The target is an arsenic metallochaperone ArsD family protein from Anaerococcus.

Target sequence: MRILYIYEGPINGLDKDEIDRVSGLVDHFTKIGADIRLYNLEENTDKFDDNKIVKRFLDDGGEEVLPIVMVNNEVVITRRYPSESEFYELLFPDSDLDGIDDFGDEACGCGSGGTCSC

Starting nanobody, numbered sequentially along the chain: EVQLVESGGGVVQPGGSLRLSCAASGFTFSNYIMYWYRQAAGIERELIAAISPGGGAQYVDSVKGRFTISRDNSENTMYLQMNSLRAEDTGLYYCARIDGPPSSDEDINGLSWSWGQGTLVTVSS

Co-folded model of the target and the binder:
């Protein structure tokens, strides 16, 4: 199970319909086990300061790069929130990789007798 | 027009099994994440399972290991296999699809949904 991080811009710059949609999707996916963390620039300044990758994006592109969506210390989306399908794919790795999670070694290529690489 | 039609509900004893179906039309079924919800009397609808276009399934803890969601994209049909049924599983079961962002009449969590009419599952001794 991945942790999805969303670094959001100031509230006064946010579309209410998008906020409602994203809030709905977050609540919805959390009920089936998702771990989604939202940090707002105004309320969670420490989280922004502690993330060098996010700070670099903000230094390079300003607040217009927000929201920034991260998984596994990688930025995967900027300037917009994920769609329903993007949320699902980012939170619940595709079935060919996740079918492999119940096989650990097959997901990593570690069949019987092999060294894994993912 | 999006249409979702559930079937397969009925009365079973505790420990029994049922298989629900959801026939979909009016949209490209194979492109959508599909959901099962249920609603017991006096309670809000609750999510029970989800399935991606490629067949990746997710479940709430209360049904995990007992229920299996599946889909057949060539038949535009989603299924819910329910095993080891309990009295608390009694309710109206809906298949659903998220339509998009909020509209003037929001259903659940501020999202716009398409719902079927539901199929009744009663688990009683």

All structures and outcomes here come from computational prediction, not from measurement.

The first variant is Tyr35Phe/Ser52Arg. In the starting nanobody, Tyr35 of CDR1 lies against target His28 and Glu84 and hydrogen bonds to the latter, while Ser52 of CDR2 rests on target Tyr88. The pair scores far below the start, which remains the template, the design that further mutations are made on. No reliable binding pose emerges. Losing the hydroxyl could cost the bond to Glu84, and arginine could crowd Tyr88, but the two effects cannot be separated here.

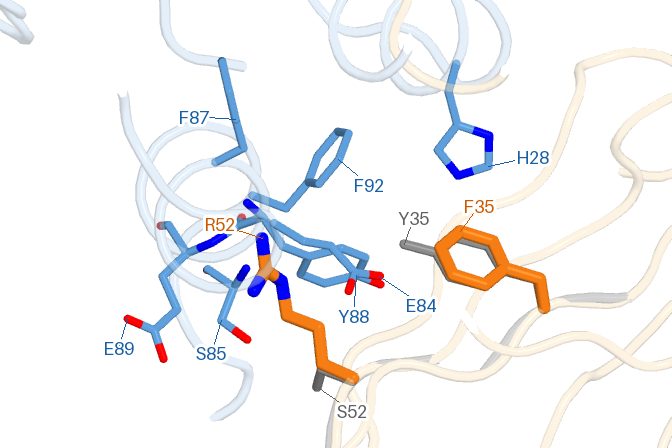
Tyr35Phe/Ser52Arg laid onto the template's pose near target His28, Glu84 and Tyr88, with old side chains gray, new ones orange and target residues blue. Each close-up shows one of several predicted models, with close polar atoms joined by dashes; the description keeps to bonds found in a majority of the models.

Ser52Leu changes only the serine that meets target Tyr88. It is predicted to be severely damaging, and the nanobody cannot be placed with confidence. Leucine often pairs well with an aromatic ring, so the likely problem is a lack of room.

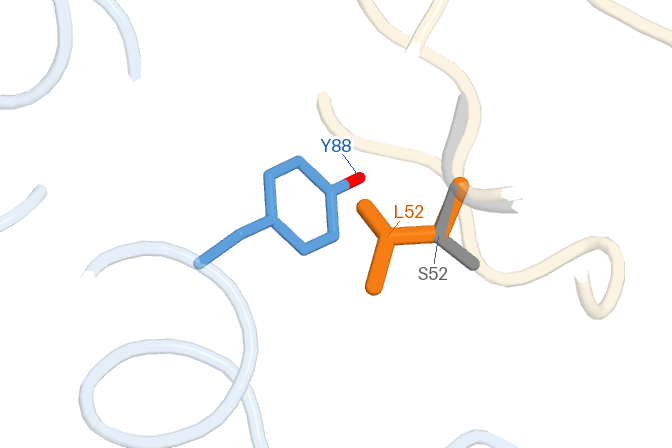
Ser52Leu laid onto the template's pose beside target Tyr88.

Leu111Asp replaces a CDR3 leucine that touches Arg21, Gly24 and Leu25 on a target helix. The variant scores below the template and has no dependable pose. Although aspartate might pair with Arg21, the surface at Gly24 and Leu25 is nonpolar, and burying a charge there is probably costly.

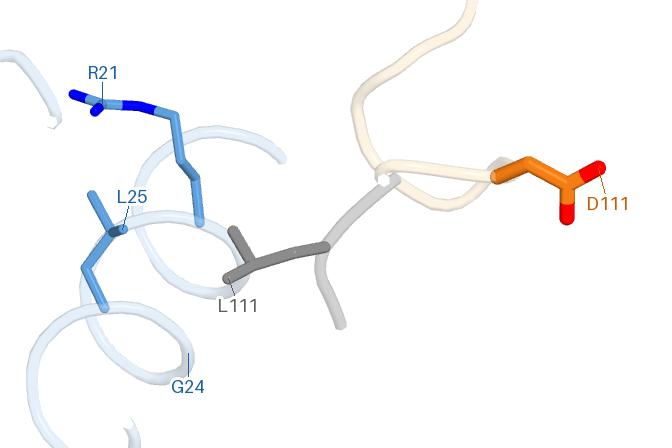
Leu111Asp overlaid on the template's pose, with target Arg21, Gly24 and Leu25.

Gly54Lys adds a long, positive side chain at a CDR2 position with no stable target contact. It is predicted to be advantageous and becomes the template. The lysine finds no steady partner either, while the hydrogen bond to target His28 passes from binder Tyr37 to Tyr35. Long-range attraction to this acidic target may help, but the direct contacts do not explain the gain.

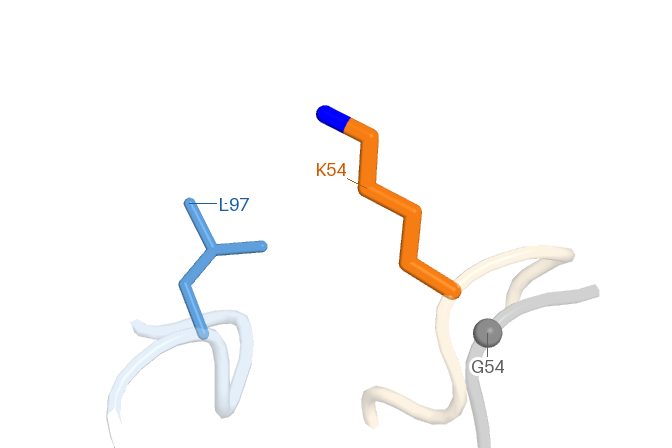
Gly54Lys, shown with target Leu97.

Leu111Trp puts a large aromatic side chain in place of the leucine covering target Arg21, Gly24 and Leu25. This variant scores far below the template, with no trustworthy pose. Taken with the aspartate result, it suggests that this patch of helix suits a side chain that is both nonpolar and moderate in size.

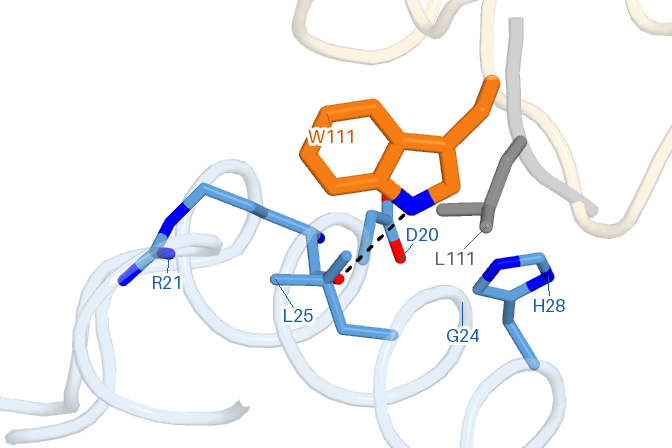
Leu111Trp among target Asp20, Arg21, Gly24, Leu25 and His28.

Gly56Val alters a CDR2 glycine that makes a backbone hydrogen bond to target Tyr88. The variant scores above the template and is carried forward. Valine keeps that bond and adds contact with target Tyr88 and Asp94. Elsewhere, binder Ala50 now touches Tyr88, and binder Asn109 reaches target Lys31. The side chain probably fills space that glycine leaves empty, seating CDR2 more snugly around the target's tyrosine.

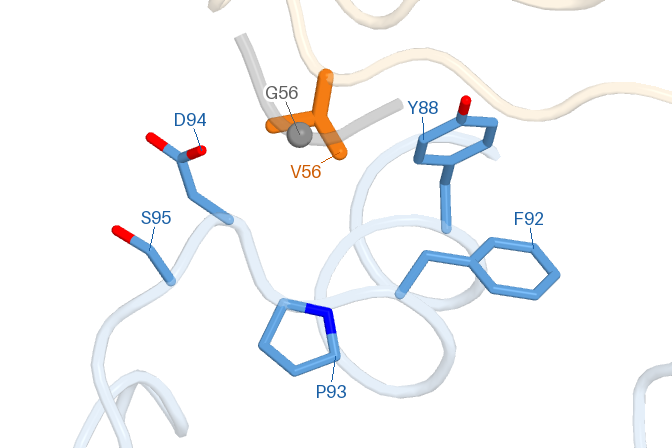
Gly56Val beside target Tyr88, Phe92 and Asp94.

Tyr35Trp enlarges a residue that, in the current template, hydrogen bonds to both target His28 and Glu84 and leans on His28. The mutation is predicted to be damaging. Tryptophan keeps the Glu84 bond and touches target His28 and Phe29, while binder Tyr37 takes over the bond to His28. Binder Val56 gains contact with target Phe92, but binder Asn109 loses His28 and Lys31. The wider ring may shift its neighbors enough to outweigh the added contacts.

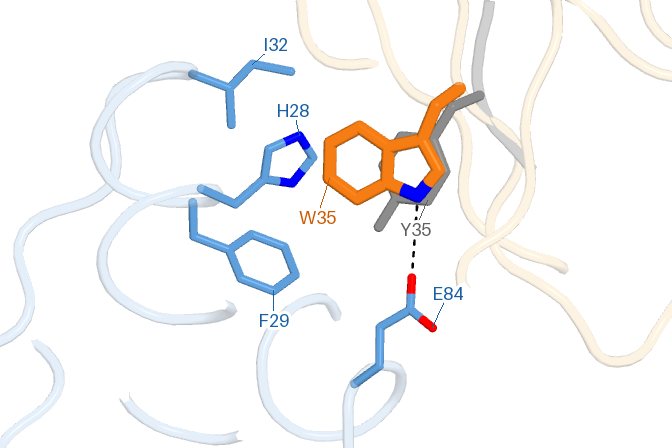
Tyr35Trp with target His28, Phe29, Ile32 and Glu84.

Val56Ile/Pro102Ser changes the valine lying on target Tyr88 and Asp94, along with a CDR3 proline that touches target Asp20 and Arg21. Together they score below the template. Isoleucine preserves the valine's contacts, including the backbone bond, whereas serine has no lasting contact, and binder Pro101 meets Arg21 instead. Loss of the proline's packing and rigidity is a plausible cause, though neither mutation is tested alone.

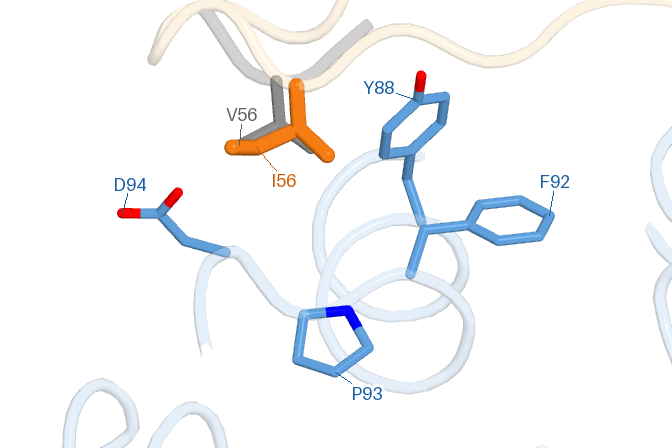
Val56Ile near target Tyr88, Phe92 and Asp94.

Ser52Tyr places an aromatic ring where the small serine adjoins target Tyr88. It is predicted to be strongly damaging and yields no convincing pose. Ring stacking is conceivable, but as with leucine, the gap seems too narrow for the added bulk.

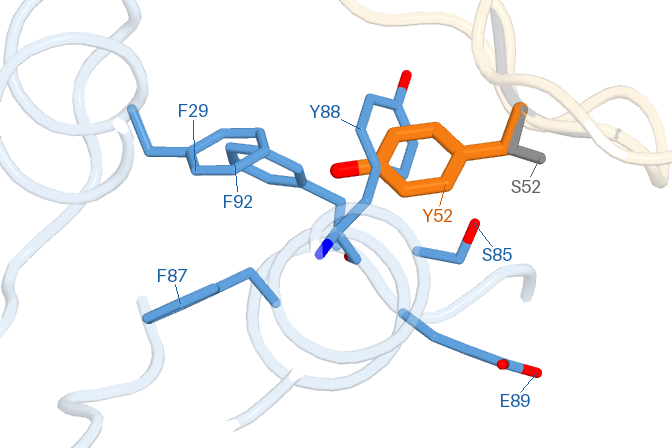
Ser52Tyr laid onto the template's pose near target Tyr88, Glu89 and Phe92.

Gly100Pro/Trp113Phe changes two CDR3 residues: a glycine with no persistent target contact and a tryptophan resting on target His28. The combination is predicted to be advantageous, and both mutations enter the template. Pro100 still has no steady partner, and Phe113 stays against His28. Binder Tyr37 and Leu47 gain contact with that histidine, and its hydrogen bond moves from Tyr35 to Tyr37, while binder Asn109 loses His28 and Lys31. A smaller ring may let the framework close around His28, or proline may stiffen the loop; neither can be credited alone.

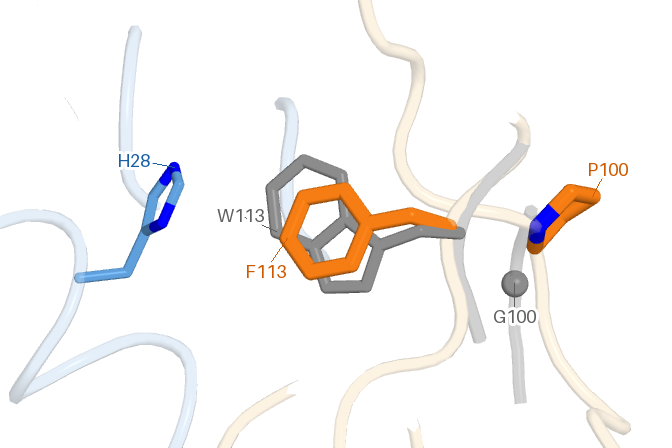
Gly100Pro/Trp113Phe with target His28, the previous binder laid onto the new pose.

Ala50Arg/Lys54Asp replaces an alanine that sits against target Tyr88 and makes a backbone hydrogen bond to it, plus a lysine that only grazes target Glu89. The variant scores far below the template, and its placement is uncertain. Arginine may not fit the alanine's space, and aspartate may be repelled by the acidic surface. Either or both could be responsible.

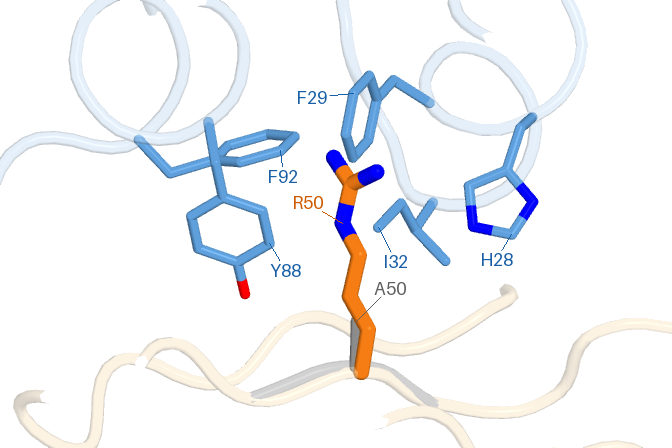
Ala50Arg overlaid on the template's pose among target His28, Ile32, Tyr88 and Phe92.

Ile51Leu/Ser52Ile changes adjacent CDR2 residues, of which the isoleucine just brushes target Tyr88 and the serine lies against it. The pair is predicted to be highly damaging, leaving no reliable pose. The effect of Ile51Leu is not isolated, but the result fits crowding at position 52, as in the other variants that enlarge it.

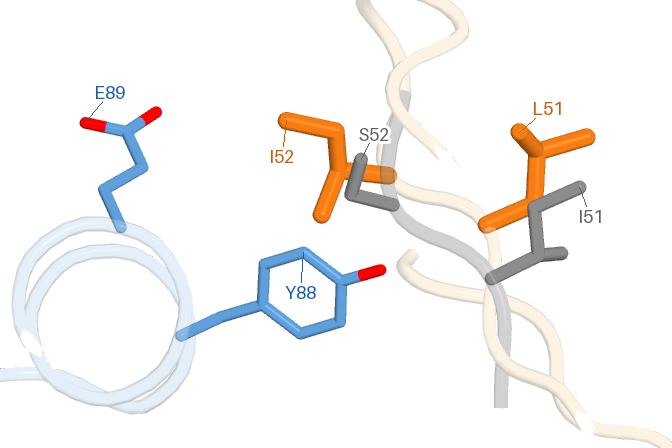
Ile51Leu/Ser52Ile next to target Tyr88 and Glu89.

Ser30His mutates a CDR1 serine that has no consistent contact with the target. It is predicted to be tolerated, scoring about level with the template, and is not carried forward. Histidine makes no stable contact either, which suggests that the position lies outside the interface.

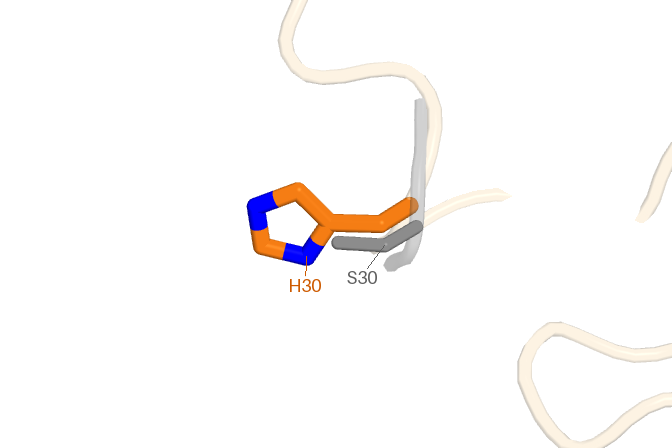
Ser30His, with no target residue close enough to be drawn.

Gln58Leu removes the amide from a CDR2 residue that contacts target Ile32 and Phe92. The variant scores far below the template. Leucine keeps both contacts and adds target Tyr88, and binder Tyr35 gains a hydrogen bond to target His28. However, binder Tyr37 and Phe113 no longer pack against His28, and binder Val56 loses Phe92. A locally reasonable hydrophobic match may thus disturb the fit elsewhere.

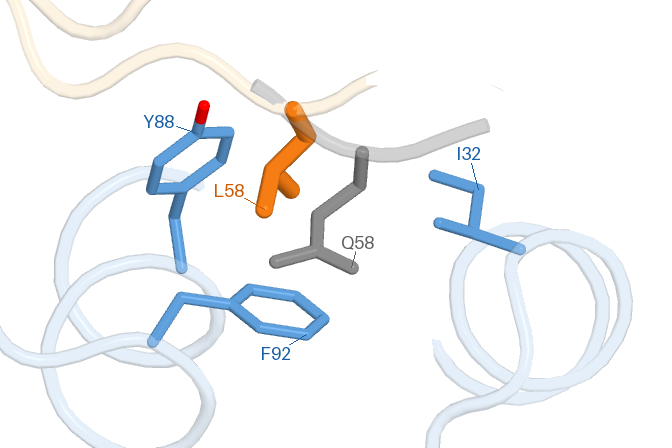
Gln58Leu with target Ile32, Tyr88 and Phe92.

Gln58Met swaps the same glutamine, against target Ile32 and Phe92, for a flexible, unbranched nonpolar residue. It is predicted to be severely damaging. Methionine touches Ile32 and target Tyr88, with a backbone hydrogen bond to the latter, but loses Phe92. Binder Tyr37 and Leu47 lose contact with target His28, which bonds to Tyr35 instead. Both replacements at position 58 reduce packing around His28, so glutamine may help hold the nanobody at a favorable angle.

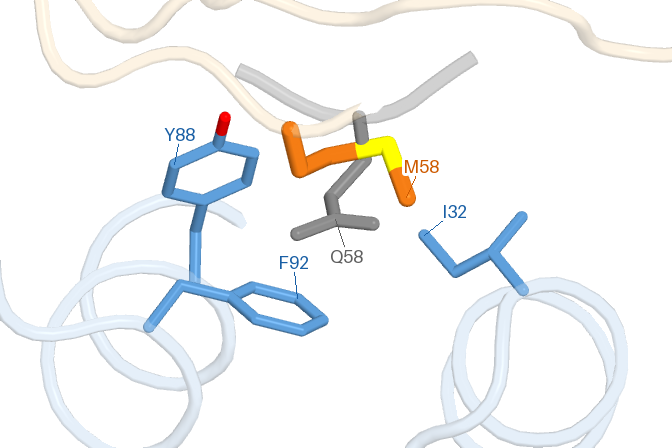
Gln58Met beside target Ile32, Tyr88 and Phe92.

The best design overall carries Gly54Lys/Gly56Val/Gly100Pro/Trp113Phe. It scores far above the start, and its interface is predicted with moderate confidence.

Final sequence: EVQLVESGGGVVQPGGSLRLSCAASGFTFSNYIMYWYRQAAGIERELIAAISPKGVAQYVDSVKGRFTISRDNSENTMYLQMNSLRAEDTGLYYCARIDPPPSSDEDINGLSFSWGQGTLVTVSS

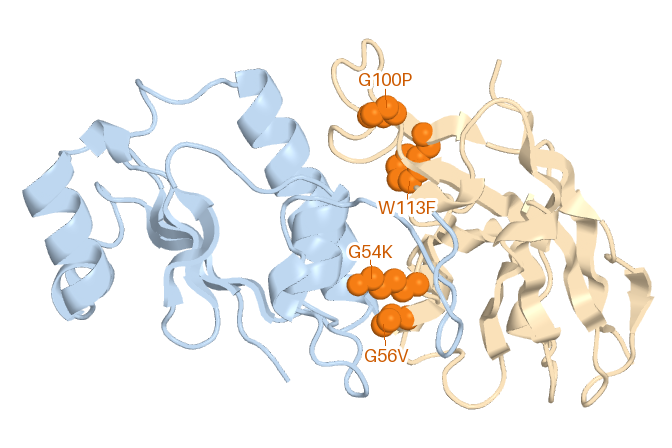
The whole final complex, with the target pale blue, the binder pale orange and the side chains that differ from the start as orange spheres.

The predictions favor a binder that surrounds two helical target residues, His28 and Tyr88. Binder Tyr35, Tyr37, Leu47, Ile98, Leu111 and Phe113 enclose His28 with aromatic and aliphatic side chains, with Tyr37 hydrogen bonding to it and Tyr35 to target Glu84. Tyrosine is preferred to tryptophan at 35. At 111, over target Gly24 and Leu25, a medium nonpolar side chain fares better than an acidic or very large one.

Around target Tyr88, the favored arrangement is binder Ile33, small residues at 50 and 52, and valine rather than glycine at 56, with backbone hydrogen bonds from 50 and 56. Glutamine is preferred at 58 despite its hydrophobic neighbors. Lys54 is favored with little direct contact, and Pro100 with Phe113 is favored as a pair. The predictions argue against bulk at 52, leucine or methionine at 58 and, less certainly because they occur only in paired mutations, Tyr35Phe, Ala50Arg, Lys54Asp and Pro102Ser.